# Designing an antibody Fv against a WRKY domain-containing protein

The target is a WRKY domain-containing protein from Mesangiospermae.

Target sequence: MDPGHRISFRARSAVEVIDDGYKWRKYGKKSVKDSPNPRNYYRCSTEGCMVKKRVQRDCEDPSYVITTYDGVHNHLRPGVHLLPPP

Starting Fv, numbered sequentially along each chain: VH: QVQLQESGPGLVKPSETLSLTCTVSGYSISYGGYWGWIRQPPGKGLEWIGSIFYDGDTNYNPSLKTRVTISVDTSKNQFSLKLSSVTAADTAVYYCARQHYFEFVSSGATLTFLDIWGQGTMVTVSS VL: QSALTQPPSASGSPGQSVTISCTGTSSNIGRRNYVSWYQQHPGKAPKLMIYEKLGQPSGVPDRFSGSKSGNTASLTVSGLQAEDEADYYCSSHAGSGRLVFGGGTKLTVL

Every structure and outcome here is a model's prediction, untested by experiment.

## CDR-H1 and the target's Ser13–Val15 loop

Trial 1 mutates VH tyrosine 31 to asparagine, leucine 111 to threonine and isoleucine 116 to methionine. Once these are introduced, predicted binding is neither tighter nor weaker. Asn31 still packs against target Val15 and hydrogen-bonds to Ser13 and Ala14, but loses the backbone bond to Val15. Thr111 gives up the packing on target Pro84, and Met116 has no lasting contact. The starting design remains the current lead.

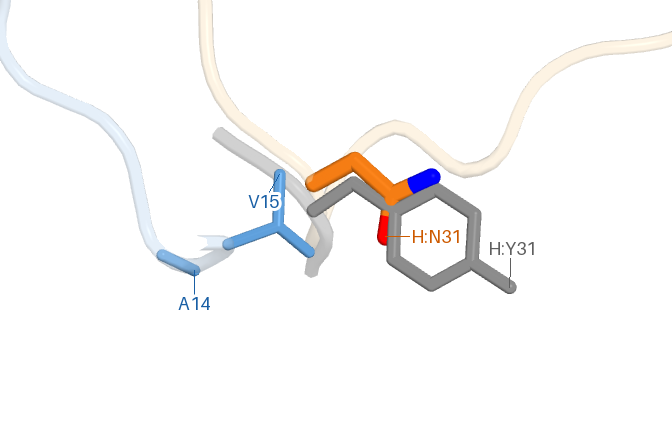
VH tyrosine 31 to asparagine near target Ala14 and Val15, with the old side chain gray, the new one orange and target residues blue. Here and below, any dashes link polar atoms that lie close in one sampled model; the discussion ignores those that don't recur across predictions.

Trial 2 mutates VH tyrosine 31 to phenylalanine, phenylalanine 104 to tyrosine and aspartate 115 to glutamine. With these, the binder likely ranks alongside the current lead. Phe31 loses the bond to target Ser13, while Tyr104 trades target Ile7 for Pro86. Gln115 gains hydrogen bonds to the target backbone at His81 and Leu82, but VL Leu54 and Ser58 lose contacts. Gains and losses may cancel, and nothing is kept.

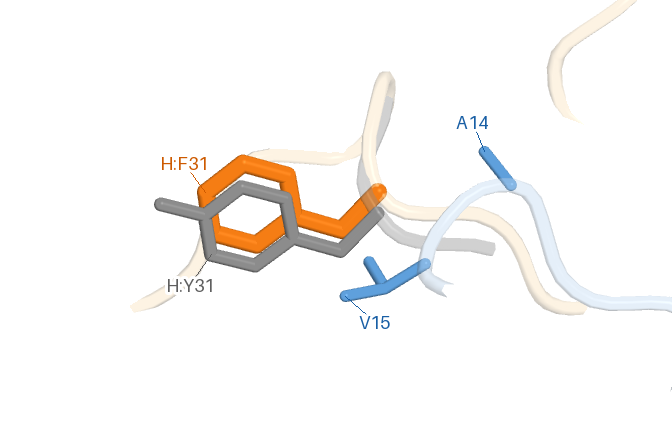
VH tyrosine 31 to phenylalanine near target Ala14 and Val15.

In trial 3, changing only VH tyrosine 31 to arginine leaves predicted affinity about the same, so tyrosine stays. Arg31 retains just the backbone bond to target Ala14. Since such different side chains are tolerated, this position probably contributes mainly through its backbone.

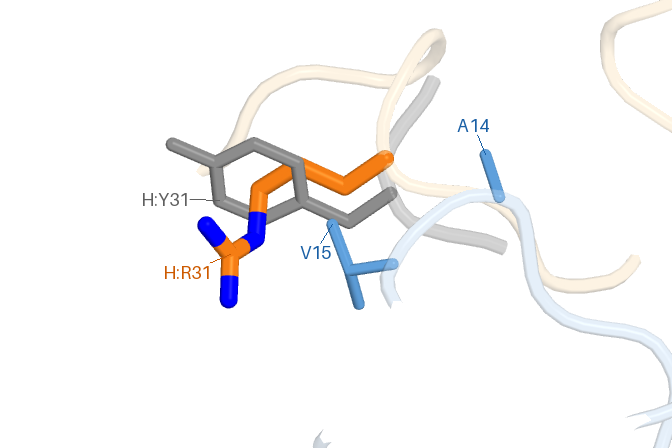
VH tyrosine 31 to arginine near target Ala14 and Val15.

## The target's Ile7–Arg12 strand and its surroundings

Trial 4 pairs VH phenylalanine 53 to leucine with glutamate 103 to valine: likely a poorer binder than the current lead. Leu53 still packs on target Arg12, though VH Tyr34 loses its hydrogen bond there. Val103 keeps the backbone pairing with target Arg10 but cannot form glutamate's salt bridge. Weaker engagement of either arginine could explain the decline, and the pair is dropped.

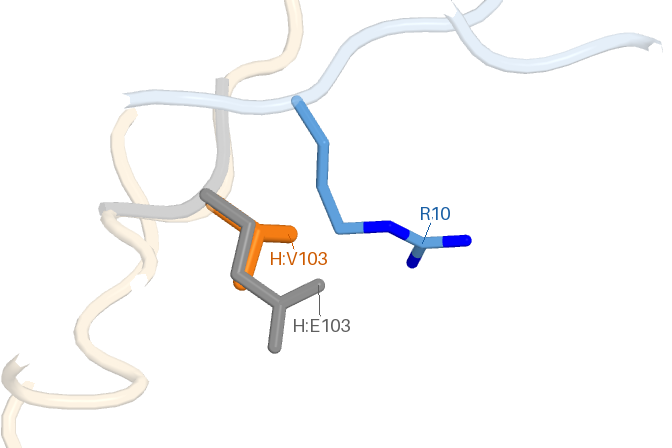
VH glutamate 103 to valine beside target Arg10.

Once trial 5 introduces VH serine 30 to valine and VL glycine 55 to methionine, predicted binding is about as tight as before. Val30, like serine, only grazes target Ala14, and Met55 brushes Leu83. VH Phe104 picks up target Pro85 while other contacts slip away, including VH Phe102 on Leu83. The current lead stands.

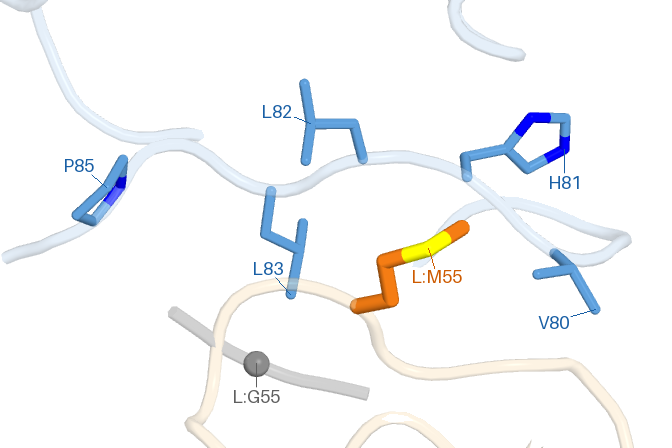
VL glycine 55 to methionine near target Val80, His81, Leu82, Leu83 and Pro85.

With VH phenylalanine 53 to tyrosine and valine 105 to isoleucine, trial 6 likely ranks above the current lead, and replaces it. Tyr53 still packs on target Arg12, and its added hydroxyl allows a hydrogen bond to the Ser13 backbone. Ile105 preserves the backbone pairing with target Ser8 and extends its packing from Ser8 and Phe9 to Arg10. Branched side chains suit strand pairing, and isoleucine reaches further than valine, but either mutation could supply the gain.

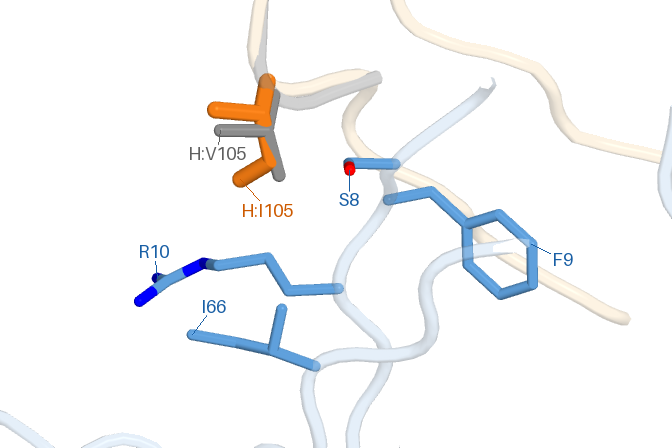
VH valine 105 to isoleucine near target Ser8, Phe9, Arg10 and Ile66.

In trial 7, changing VH glutamate 103 to tryptophan, isoleucine 105 to glutamine and aspartate 115 to methionine sharply decreases predicted affinity. Trp103 lies against target Arg10 without a salt bridge, and Gln105 loses both its backbone pairing and its packing along the strand. The binder shifts, with Met115 meeting target Asp20. A loosened hold on the strand is a plausible cause, and all are discarded.

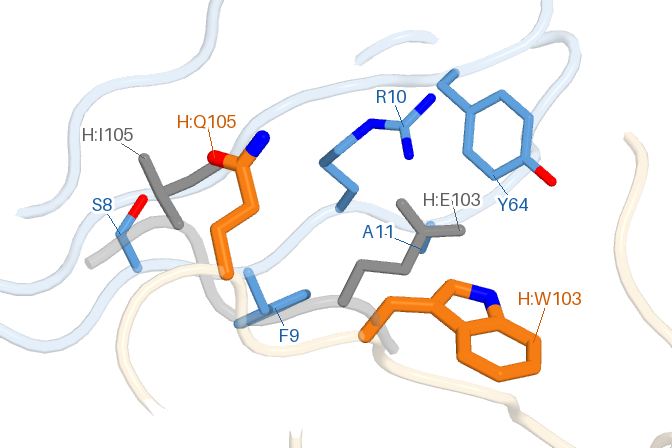
VH glutamate 103 to tryptophan and isoleucine 105 to glutamine near target Ser8 through Ala11 and Tyr64.

Trial 8 combines VH glycine 33 to asparagine, phenylalanine 102 to leucine and serine 106 to aspartate: likely a better binder, and the new current lead. The smaller Leu102 keeps target Phe9 but releases Ala11. Asn33 and Asp106 merely skim target Arg12 and Ser8, respectively, while VH Tyr34 gains packing on Arg12. Extra negative charge may suit this arginine-rich stretch, but the contacts single out no cause.

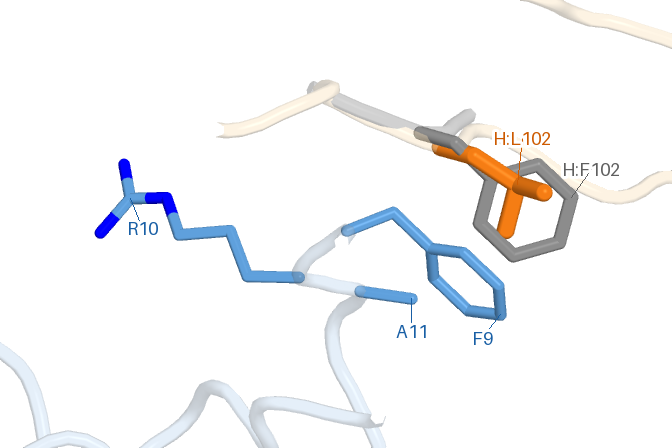
VH phenylalanine 102 to leucine near target Phe9, Arg10 and Ala11.

## CDR-H3 and the VL loops

Once trial 9 introduces VH threonine 110 to isoleucine, VH threonine 112 to isoleucine and VL lysine 53 to alanine, predicted binding holds level. Neither VH position engages the target before or after, so the added hydrophobic surface finds no partner. Ala53 largely gives up lysine's packing on target Ile7, apparently at little cost. None is kept.

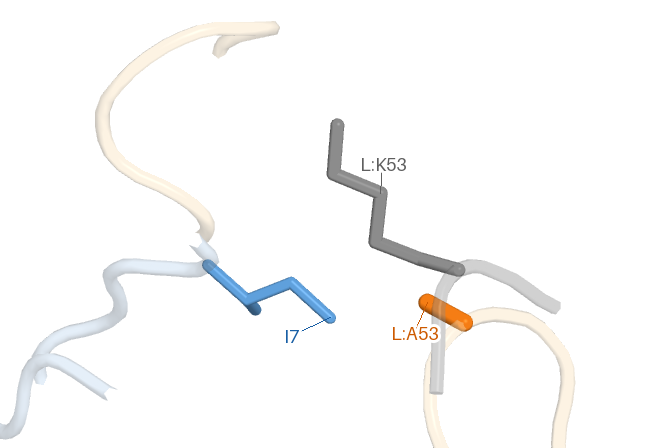
VL lysine 53 to alanine beside target Ile7.

With VH glutamine 99 to glycine, VL arginine 32 to aspartate and VL glycine 97 to lysine, trial 10 likely ranks alongside the current lead, which stays. None of these positions had a stable target contact, and only Lys97 now grazes target Tyr64. VH Tyr34 loses its packing on target Arg12 without evident penalty, so that contact alone probably does not explain trial 8.

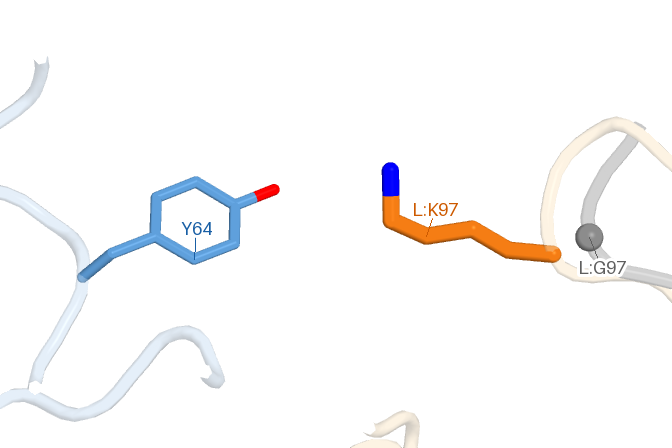
VL glycine 97 to lysine beside target Tyr64.

In trial 11, changing VH serine 107 to threonine and VL lysine 53 to arginine does not appreciably alter predicted affinity, and neither is retained. VH position 107 stays clear of the target. Arg53, like alanine earlier, makes only glancing contact with target Ile7, again suggesting that lysine's packing is dispensable.

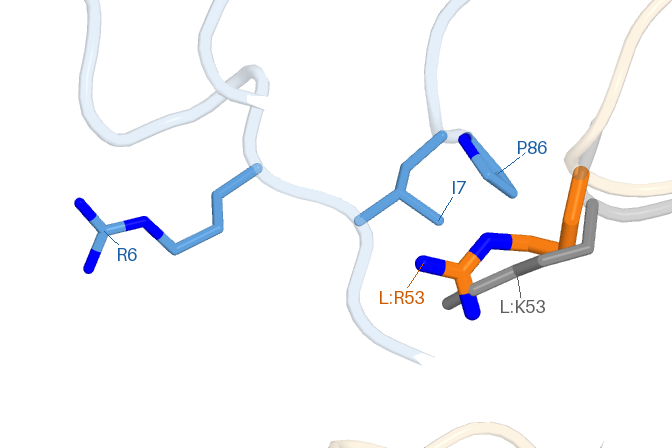
VL lysine 53 to arginine near target Arg6, Ile7 and Pro86.

## The VH loops around target Arg12 and Asp19

Trial 12 makes VH tyrosine 34 to aspartate, tyrosine 53 to phenylalanine and leucine 102 to phenylalanine: likely a poorer binder, so the current lead stays. Asp34 replaces tyrosine's hydrogen bond and packing on target Arg12 with a salt bridge. However, the binder shifts, breaking the bridges from VH Asp55 to target Arg12 and VH Arg98 to target Asp19. Phe53 loses the target Ser13 bond, while Phe102 regains Ala11 and Leu83. Another acid may simply compete for Arg12, although the reversions could also contribute.

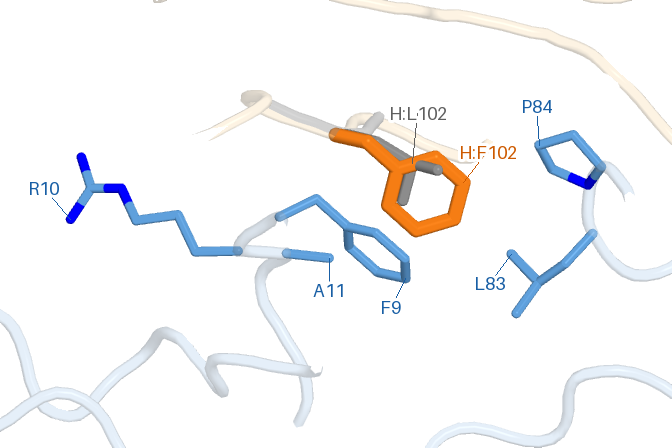
VH leucine 102 to phenylalanine near target Phe9, Arg10, Ala11, Leu83 and Pro84.

Once trial 13 introduces VH tyrosine 53 to phenylalanine, VH tyrosine 101 to aspartate and VL glycine 55 to asparagine, predicted binding is neither tighter nor weaker. Phe53 again loses the target Ser13 bond, and Asp101 and Asn55 make only faint contacts. The binder repositions, and VH Glu103 gains a hydrogen bond to target Tyr64. The Tyr53 hydroxyl therefore looks dispensable, or its loss is offset. Nothing carries forward.

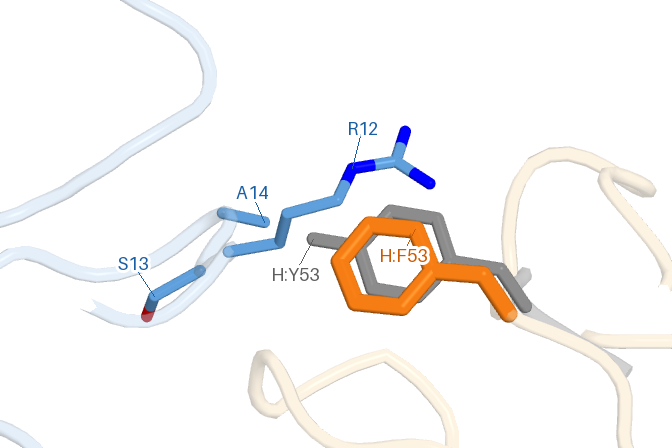
VH tyrosine 53 to phenylalanine near target Arg12, Ser13 and Ala14.

With VH tyrosine 27 to aspartate, glycine 32 to leucine and isoleucine 105 to glutamine, trial 14 likely ranks far below the current lead and is dropped. Asp27 loses tyrosine's packing on target Asp19, which may repel it. Leu32 presses on target Ser13, the binder moves, and VH Tyr31 lets go of target Ala14 and Val15. Gln105 keeps its strand pairing this time but no longer packs on target Arg10. Glutamine here accompanies both large declines, though it is never tried alone.

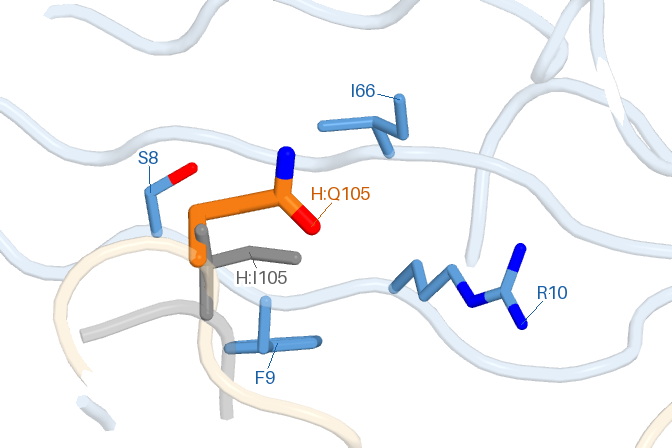
VH isoleucine 105 to glutamine near target Ser8, Phe9, Arg10 and Ile66.

In trial 15, changing only VH arginine 98 to glutamine increases predicted affinity, and the mutation is kept. Gln98 gives up the salt bridge to target Asp19 and just brushes Leu82, while the binder shifts. The lost contact does not explain the gain. Perhaps a shorter, neutral side chain lets the surrounding loops settle better.

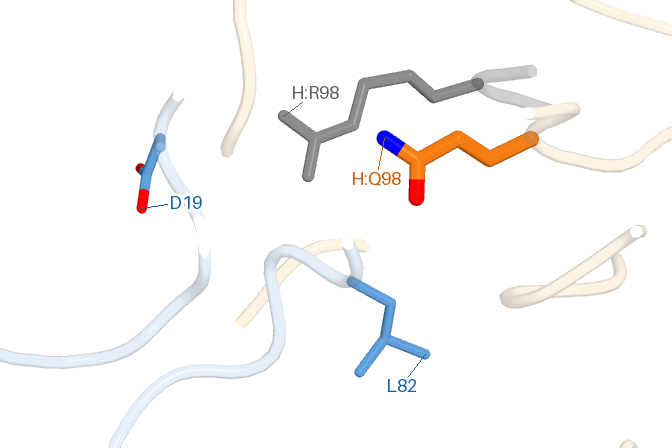
VH arginine 98 to glutamine near target Asp19 and Leu82.

## The whole interface

The best design overall comes from trial 15 and carries VH Asn33, Tyr53, Gln98, Leu102, Ile105 and Asp106, with VL unchanged. It is predicted to bind far better than the starting design, though confidence in its interface is only moderate.

Final Fv: VH: QVQLQESGPGLVKPSETLSLTCTVSGYSISYGNYWGWIRQPPGKGLEWIGSIYYDGDTNYNPSLKTRVTISVDTSKNQFSLKLSSVTAADTAVYYCAQQHYLEFIDSGATLTFLDIWGQGTMVTVSS VL: QSALTQPPSASGSPGQSVTISCTGTSSNIGRRNYVSWYQQHPGKAPKLMIYEKLGQPSGVPDRFSGSKSGNTASLTVSGLQAEDEADYYCSSHAGSGRLVFGGGTKLTVL

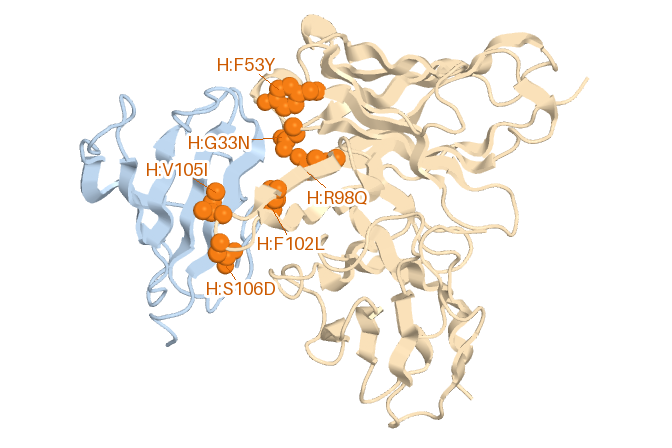
The final complex, with the target pale blue, the binder pale orange and side chains that differ from the start as orange spheres.

The predictions favor a CDR-H3 that pairs its backbone with target Ser8 and Arg10. Along that strand, they favor hydrophobic VH Leu102 and Phe104 against target Phe9, acidic VH Glu103 for target Arg10, and a branched hydrophobic residue at VH 105. Target Arg12 is best surrounded by aromatics at VH 34 and 53 and acids at VH 55 and 57.

VH 31 tolerates varied side chains while its backbone holds target Ala14. Target Leu82 through Pro84 offer largely nonpolar packing to VH His100, Phe113 and Ile116 and VL Leu54. At VH 98, neutral glutamine is favored over arginine, the only gain traced to a single mutation.

The changes to avoid come from combined mutations, so each remains a suspect: removing the acid at VH 103, glutamine at VH 105, leucine at VH 32 or 53, and aspartate at VH 27 or 34.